Client: How does a small protein grip a surface made mostly of greasy helices, with a proline-rich loop and a few charges at its edges? My target is a VanZ family protein from Gammaproteobacteria, and my binder is a 69-residue minibinder.

The target sequence is MRPLAVLGALGWMGVLFWLSAQPDLPSPVELPYGDKFSHFTAYGILSGLYLLSMRRCGGYTLGQVLLAAVLATLYGISDEWHQSFVPGRSPDVWDVVADASGALAAAFLLRWLLSPRPSV

The starting binder is NEEEKEKEKQRKQNIKALSEAIDFLKAYRDFIRNLEPNLDDDEKLDYKVVIAFIEIMIAFLEIFLKFQQ

In silico complex, binder last:
Amino acid sequence: MRPLAVLGALGWMGVLFWLSAQPDLPSPVELPYGDKFSHFTAYGILSGLYLLSMRRCGGYTLGQVLLAAVLATLYGISDEWHQSFVPGRSPDVWDVVADASGALAAAFLLRWLLSPRPSV
Amino acid sequence: NEEEKEKEKQRKQNIKALSEAIDFLKAYRDFIRNLEPNLDDDEKLDYKVVIAFIEIMIAFLEIFLKFQQ
């Protein structure tokens, strides 16, 4: 495993858990979809770090991309479930949709950016 | 009134939570930067990408902090 990427993923998971455990979530002022964009970005970052933590054998496979996205989305689902126990917090299925969308987008983007290049 | 007091309390809590998360990420970034001289070439690619992710995380949270203030 890639130890720096693993530490990055764990650190971000801790930050996300810490923020989600607050009774009043930080939210963008006057943005109707700011919370969805936040979920898209936050779990995209997590998915990218999950993928980076995986072994590269000349590039990432589609299976690795999907695994990273699924794991990040599952963490997002667990966070929504955790929010149901936090006073003043309300779980939202559309947050999970944003999580999954961000996770897929970031994992595919990272795969593309780190794809094999012509060697000299 | 009570509604305005509650909104201000929420805003202060949001600022505190965001500030603590940003401080954690900055400390983490600095810790990883201190490892850079000891990394081999294979690890330097992972290092550069992880640092870029942490910088994006910090910038993302600082935007939310600015909007709360």

Consultant: Such a surface offers few partners for hydrogen bonds, so nonpolar side chains must fit it closely while polar ones find partners or stay in water. Every structure and binding effect here comes from computation, not experiment. Each mutant is compared with the baseline, the best binder so far, and substitutions are always in the binder.

Client: What does p.Phe53Leu do? Phe53, in the second helix, rests on target Ile45, Gly48 and Leu49.

Consultant: It is predicted to destabilize the complex, and the mutant has no reliable pose. Glycine leaves a hollow on a helix surface that a flat ring can cover, and this starting binder may depend on that extra coverage.

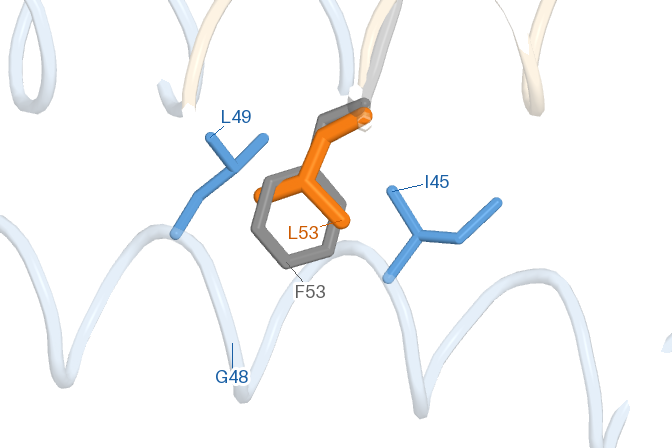
The p.Phe53Leu site, with the old side chain gray, the new one orange, and target Ile45, Gly48 and Leu49 blue. The close-ups each come from a single predicted structure, whose polar contacts are dashed; the text follows the consensus of the predictions, so the two can differ.

Client: How about p.Leu39Lys with p.Phe67Leu? Leu39, in the binder's loop, touches target Leu4, and Phe67, near the end of the second helix, touches target Pro28.

Consultant: Predicted binding is about the same, so the baseline stands. Lys39 finds no lasting partner, while Leu67 still meets Pro28. Neither original side chain seems essential, though their effects could offset each other.

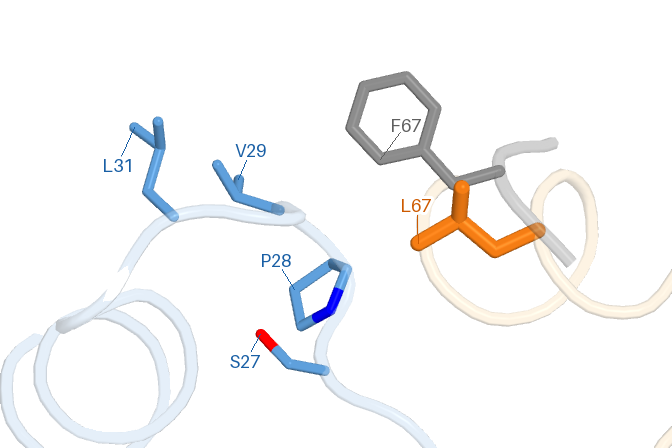
The p.Phe67Leu site with target Ser27, Pro28, Val29 and Leu31.

Client: And p.Phe53Met, replacing the ring over target Ile45, Gly48 and Leu49?

Consultant: That is predicted to diminish binding, and the docking becomes uncertain. Methionine is nonpolar but flexible, so greasiness alone is apparently not enough in this baseline.

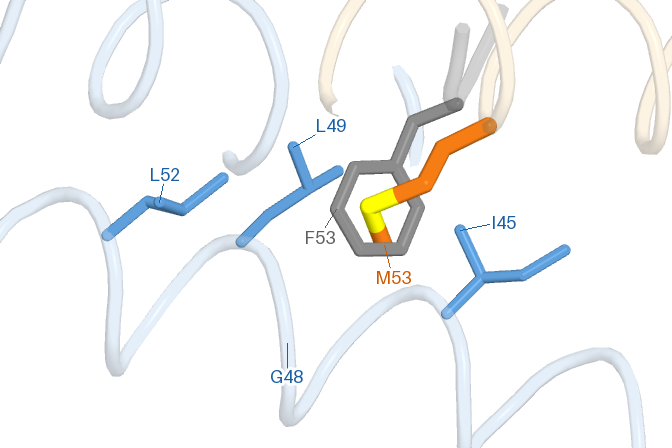
The p.Phe53Met site with target Ile45, Gly48, Leu49 and Leu52.

Client: Asp42, early in the second helix, forms a salt bridge with target Arg2. What follows from p.Asp42Pro?

Consultant: Predicted binding hardly moves, and the baseline stays. Pro42 has no persistent contact, but binder Ile32 reaches target Leu4, and binder Asp46 and Tyr47 reach target Met1. These may compensate for the bridge, and proline is often tolerated at the start of a helix.

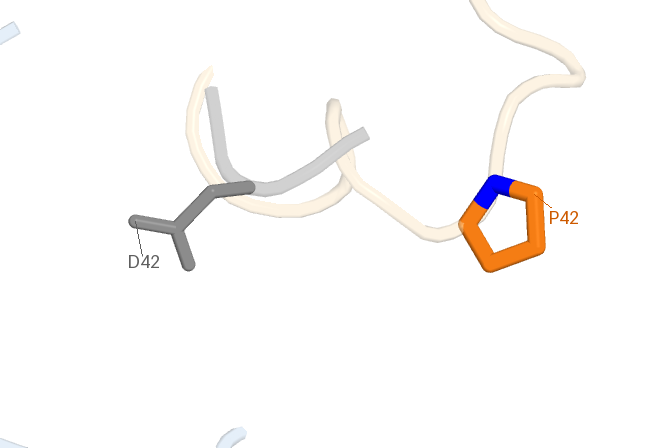
The p.Asp42Pro site, with the old binder laid onto the new pose and no target residue near enough to draw.

Client: What about p.Leu61Gly, where the second helix leans on target Trp12?

Consultant: Predicted binding is weaker, with no dependable placement of the binder. Glycine removes the side chain covering the tryptophan and also favors helices poorly, so both packing and folding may suffer.

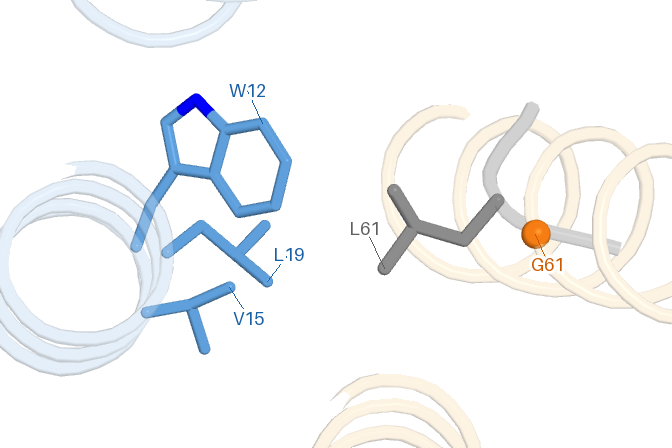
The p.Leu61Gly site with target Trp12, Val15 and Leu19.

Client: Suppose p.Val49Ile accompanies p.Phe53Leu. Val49, in the second helix, touches target Leu52, and Phe53 covers target Ile45, Gly48 and Leu49.

Consultant: The pair is predicted to destabilize the complex, and its geometry is unresolved. Leu53 alone already does that in this baseline, so we learn only that Ile49 does not rescue it.

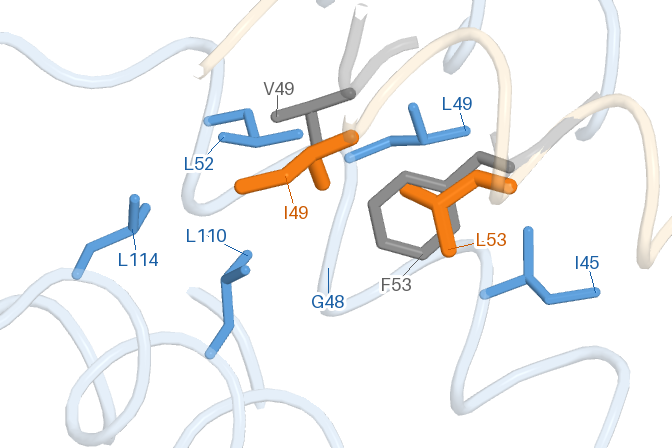
The p.Val49Ile and p.Phe53Leu sites with target Ile45, Gly48, Leu49, Leu52, Leu110 and Leu114.

Client: What happens with p.Ala17Asp and p.Phe53Arg? Ala17, in the first helix, touches target Gln22, while Phe53 lies across the patch around target Gly48.

Consultant: Together they are predicted to diminish binding, leaving no trustworthy pose. Both put charges where nonpolar side chains sit, and stripping water from a charge is costly. This mutant cannot separate their contributions.

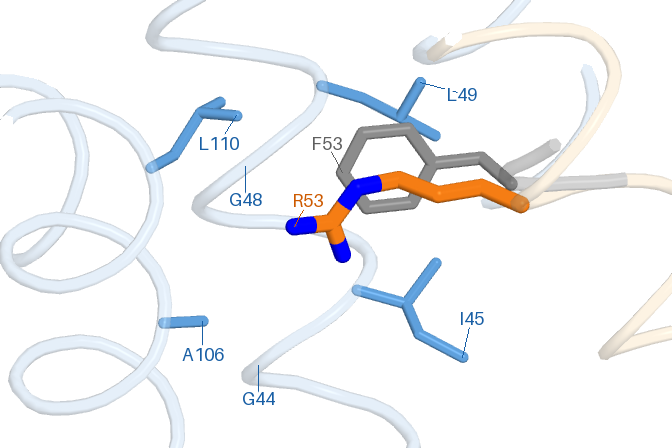
The p.Phe53Arg site with target Gly44, Ile45, Gly48, Leu49, Ala106 and Leu110.

Client: Binder Leu25, in the first helix, meets target Val15. How does p.Leu25Tyr fare?

Consultant: It leaves predicted binding essentially unchanged and is not kept. Tyr25 retains Val15 and hydrogen-bonds to the backbone of target Gly11 and Trp12. Binder Ile32, Asp46 and Phe67 also pick up target Leu4, Met1 and Ser27, respectively. The new bonds perhaps only repay the cost of taking a hydroxyl out of water.

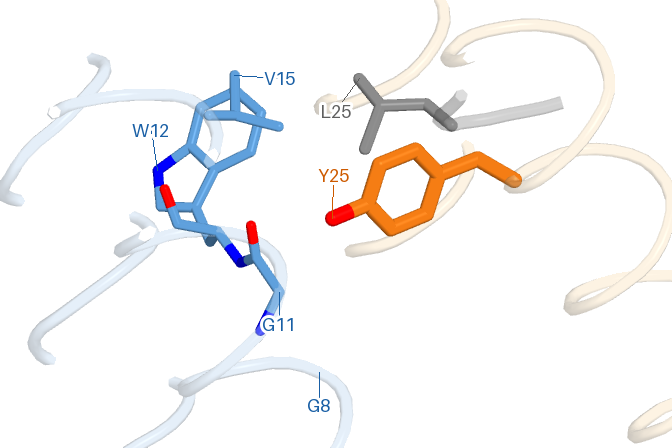
The p.Leu25Tyr site with target Gly8, Gly11, Trp12 and Val15.

Client: And p.Asn14Glu? Asn14, in the first helix, only grazes target Asp24, Leu25 and Pro26.

Consultant: Predicted binding is weaker, and the binder's position is unclear. A longer side chain may fit poorly against this loop, and a negative charge could also be repelled by Asp24.

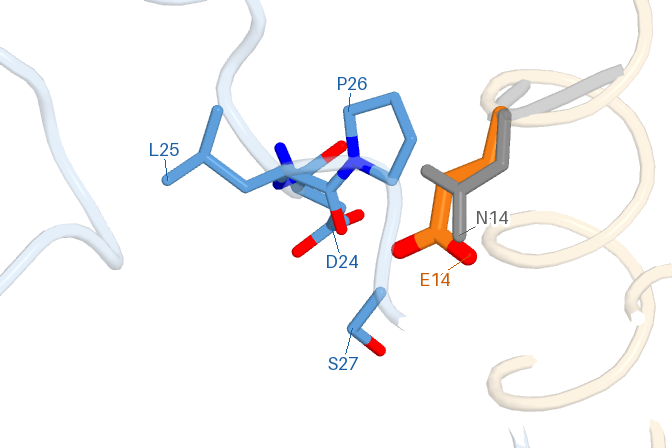
The p.Asn14Glu variant laid onto the earlier design's pose, with target Asp24, Leu25, Pro26 and Ser27.

Client: Met57, in the second helix, contacts target Trp12 and Ile45. What of p.Met57Leu?

Consultant: This substitution is predicted to destabilize the complex, and no convincing arrangement emerges. Unbranched methionine can plausibly thread between those residues in a way that branched leucine cannot.

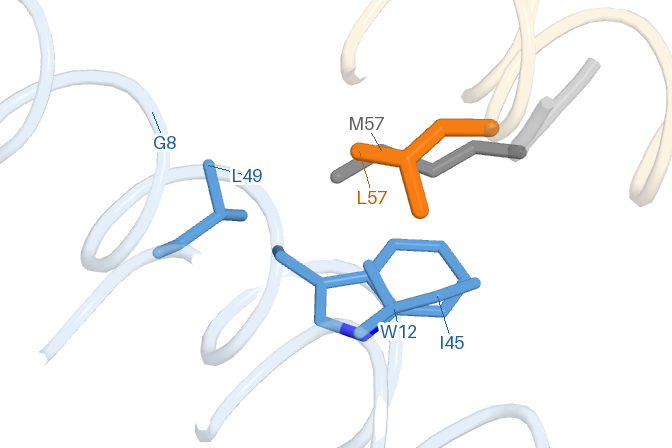
The p.Met57Leu site with target Gly8, Trp12, Ile45 and Leu49.

Client: What does p.Phe67Asn do to the ring's contact with target Pro28?

Consultant: It is predicted to boost binding, and this mutant becomes the baseline. Asn67 still touches Pro28 and adds hydrogen bonds to the backbone of target Ser27 and Pro28, while binder Ala21 gains target Val15. A loop exposes backbone groups that a helix ties up, which probably suits an amide.

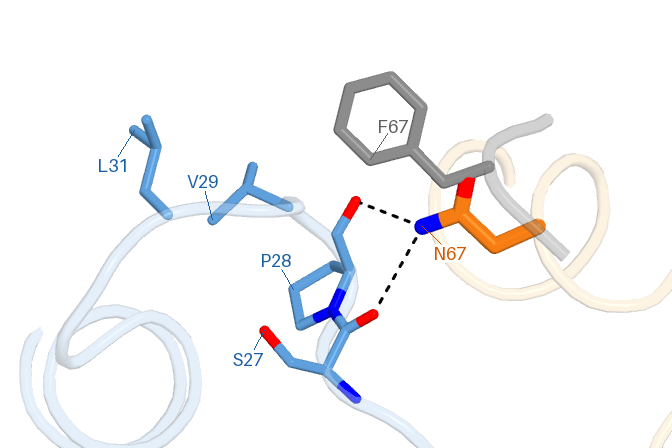
The p.Phe67Asn site with target Ser27, Pro28, Val29 and Leu31.

Client: On that baseline, consider p.Val49Thr with p.Phe53Leu. The valine touches target Leu52, and the ring touches target Ile45, Gly48 and Leu49.

Consultant: Predicted binding is much weaker, without a credible pose. Threonine brings a hydroxyl to a greasy contact just as its neighbor shrinks. The two may compound, but neither is tested alone on this baseline.

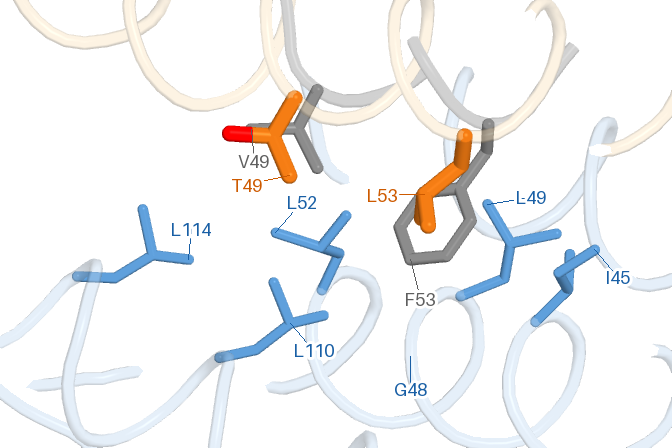
The p.Phe53Leu and p.Val49Thr sites with target Ile45, Gly48, Leu49, Leu52, Leu110 and Leu114.

Client: Gln10, in the first helix, touches target Pro23 and hydrogen-bonds to its backbone. What about p.Gln10Asp?

Consultant: It is predicted to stabilize the complex and is carried forward. Asp10 keeps the touch without the bond. Binder Gln13 and Asn14 now meet Pro23 too, and binder Leu25 meets target Val15. Meanwhile, binder Asn67 loses its bond to target Pro28, and binder Gln68 leaves target Pro26. The shorter side chain may let the first helix settle closer.

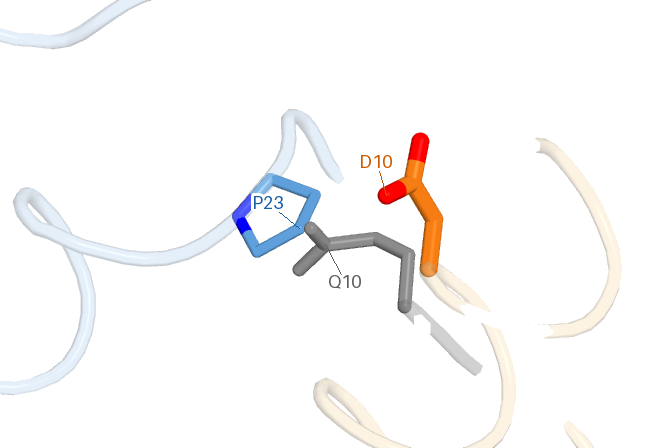
The p.Gln10Asp site with target Pro23.

Client: Binder Asn14 now sits against target Pro23 and Leu25. What would p.Asn14Phe do?

Consultant: It is predicted to diminish binding sharply. Phe14 reaches target Trp18, Leu19, Gln22 and Leu25, but the binder shifts. Its Asp10 and Gln13 leave Pro23, and Gln13 loses a hydrogen bond to Gln22, although contacts appear with target Met1, Leu4 and Leu114. As with glutamate, a larger side chain seems to disturb the fit.

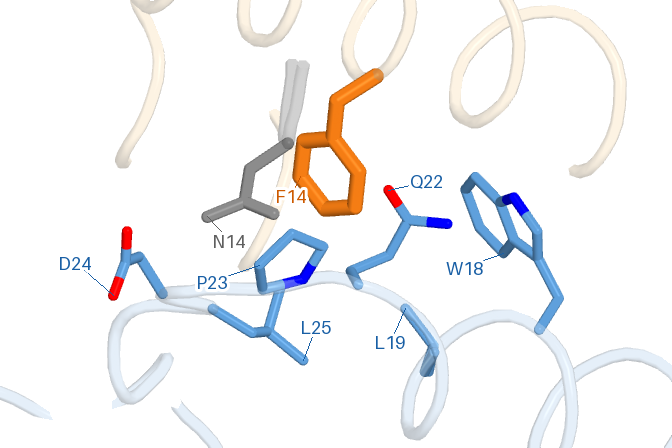
The p.Asn14Phe site with target Trp18, Leu19, Gln22, Pro23, Asp24 and Leu25.

Client: And p.Leu61Ala? In this baseline, the leucine contacts target Trp12 and Leu19.

Consultant: Predicted binding is weaker. Ala61 holds no stable contact, and binder Phe60 also loses Trp12. Binder Gln68 trades target Leu25 for Pro26, and binder Leu45 gains target Leu114. Alanine favors helices, so missing nonpolar bulk is the likeliest explanation shared with glycine.

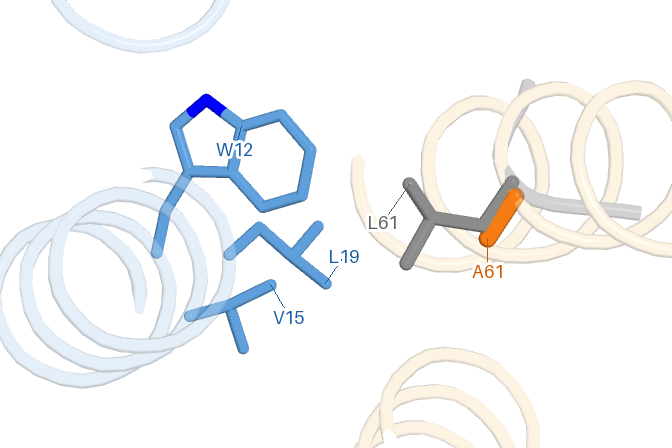
The p.Leu61Ala site with target Trp12, Val15 and Leu19.

Client: What about p.Leu35Phe with p.Asp46Glu? Leu35, in the first helix, brushes target Leu4. Asp46, in the second, touches target Arg2 and Leu4 and forms salt bridges with target Arg2 and Arg56.

Consultant: The combination is predicted to destabilize the complex severely, and the binding mode is uncertain. Glutamate keeps the charge but may overshoot the arginines, while phenylalanine may crowd Leu4. Either or both could be responsible.

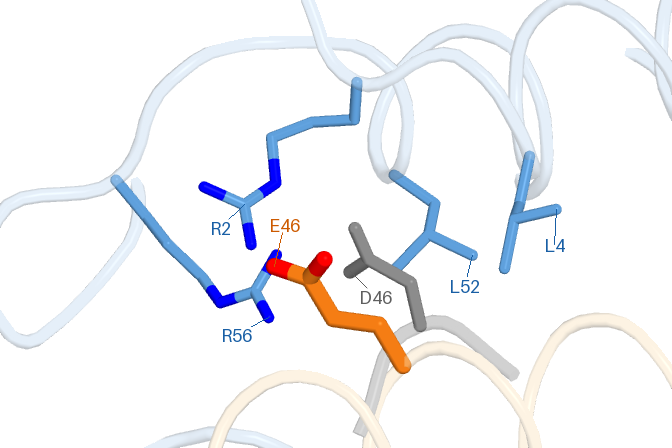
The p.Asp46Glu variant laid onto the earlier design's pose, with target Arg2, Leu4, Leu52 and Arg56.

Client: How does p.Phe53Arg behave alone, replacing the contact with target Ile45, Gly48 and Leu49?

Consultant: Predicted binding is far weaker, with no well-defined pose. Here the arginine alone accounts for the loss, presumably because this nonpolar patch offers its charge no partner.

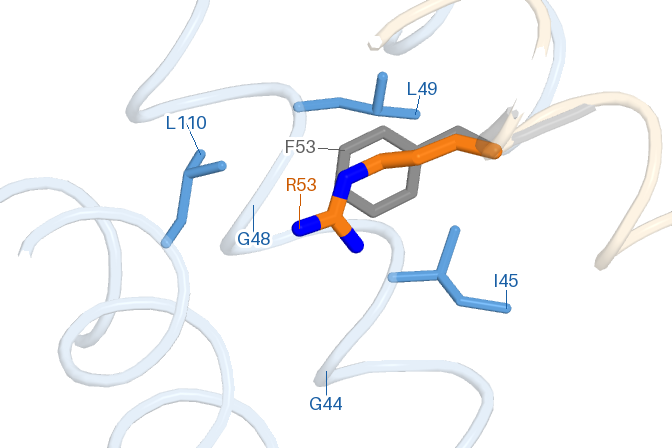
The p.Phe53Arg site with target Gly44, Ile45, Gly48, Leu49 and Leu110.

Client: Take p.Lys9Arg with p.Tyr28Leu, both in the first helix. Lys9 has no regular target contact, while Tyr28 lies against target Leu7 and Gly8 and hydrogen-bonds to their backbone.

Consultant: They are predicted to boost binding greatly, giving a new baseline. Arg9 remains unengaged, and Leu28 touches Leu7 without the hydrogen bonds. Binder Phe31 and Ile32 join it on Leu7, and binder Leu45 reaches target Leu114. A tighter nonpolar cluster is a plausible cause, but neither substitution is isolated, so the credit belongs to the pair.

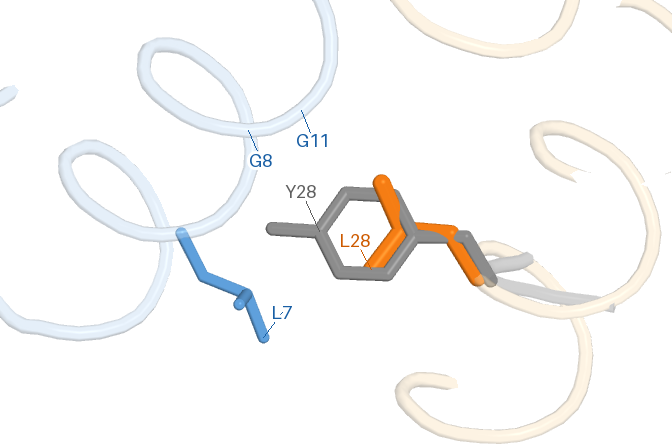
The p.Tyr28Leu site with target Leu7, Gly8 and Gly11.

Client: And p.Phe53Leu on this baseline, where the ring still covers target Ile45, Gly48 and Leu49?

Consultant: This time predicted binding is roughly level, so Phe53 stays. Leu53 touches only Leu49, yet the binder keeps a defined pose. Improved packing elsewhere may make the ring less necessary, a reminder that a substitution's effect depends on its background.

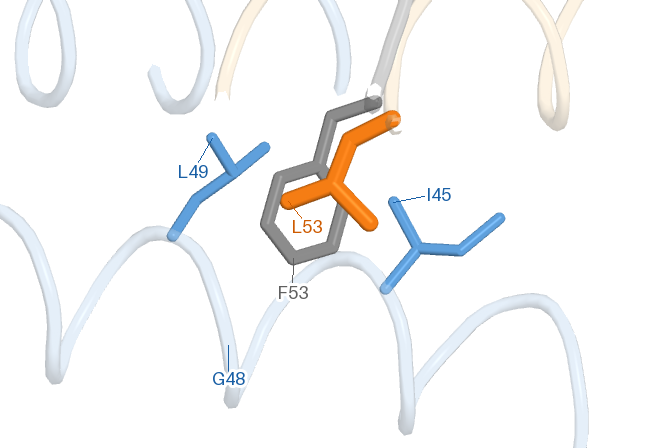
The p.Phe53Leu site in this baseline, with target Ile45, Gly48 and Leu49.

Client: Which design comes out best overall?

Consultant: The one carrying p.Lys9Arg, p.Gln10Asp, p.Tyr28Leu and p.Phe67Asn. Its predicted binding is much stronger than the starting binder's, and its interface is modelled with confidence.

Its sequence is NEEEKEKERDRKQNIKALSEAIDFLKALRDFIRNLEPNLDDDEKLDYKVVIAFIEIMIAFLEIFLKNQQ

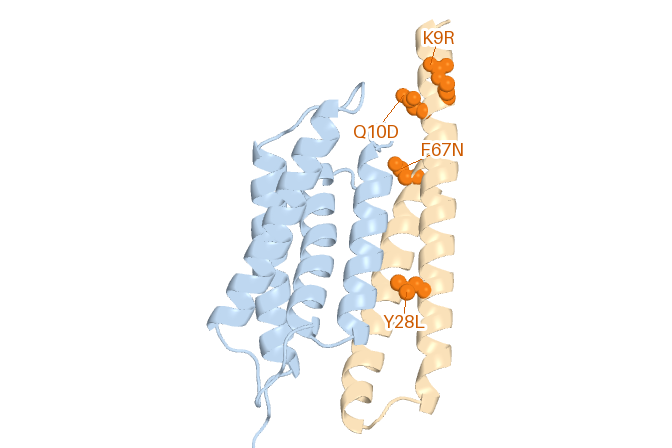
The whole final complex, with the target pale blue, the binder pale orange, and side chains that differ from the start as orange spheres.

Client: So what does this target want from a binder?

Consultant: The predictions favor a well-fitted nonpolar core. That means binder Phe53 over target Ile45, Gly48 and Leu49, flexible Met57 against target Trp12 and Ile45, and full-sized Leu61 against target Trp12 and Leu19. Leucine can stand in at 53 only in the final background. Binder Leu28, introduced alongside Arg9, clusters with Phe31 and Ile32 on target Leu7.

At the edges, they favor compact polar side chains: binder Asp10 and Asn14 by target Pro23, Asn67 by target Pro28, and Asp46 facing target Arg2 and Arg56, though that aspartate is never varied alone.

They disfavor charge at binder position 53, branching at 57, a small residue at 61 and extra bulk at 14. An added hydrogen bond is no guarantee of stronger predicted binding, so judge each substitution by how the whole interface fits.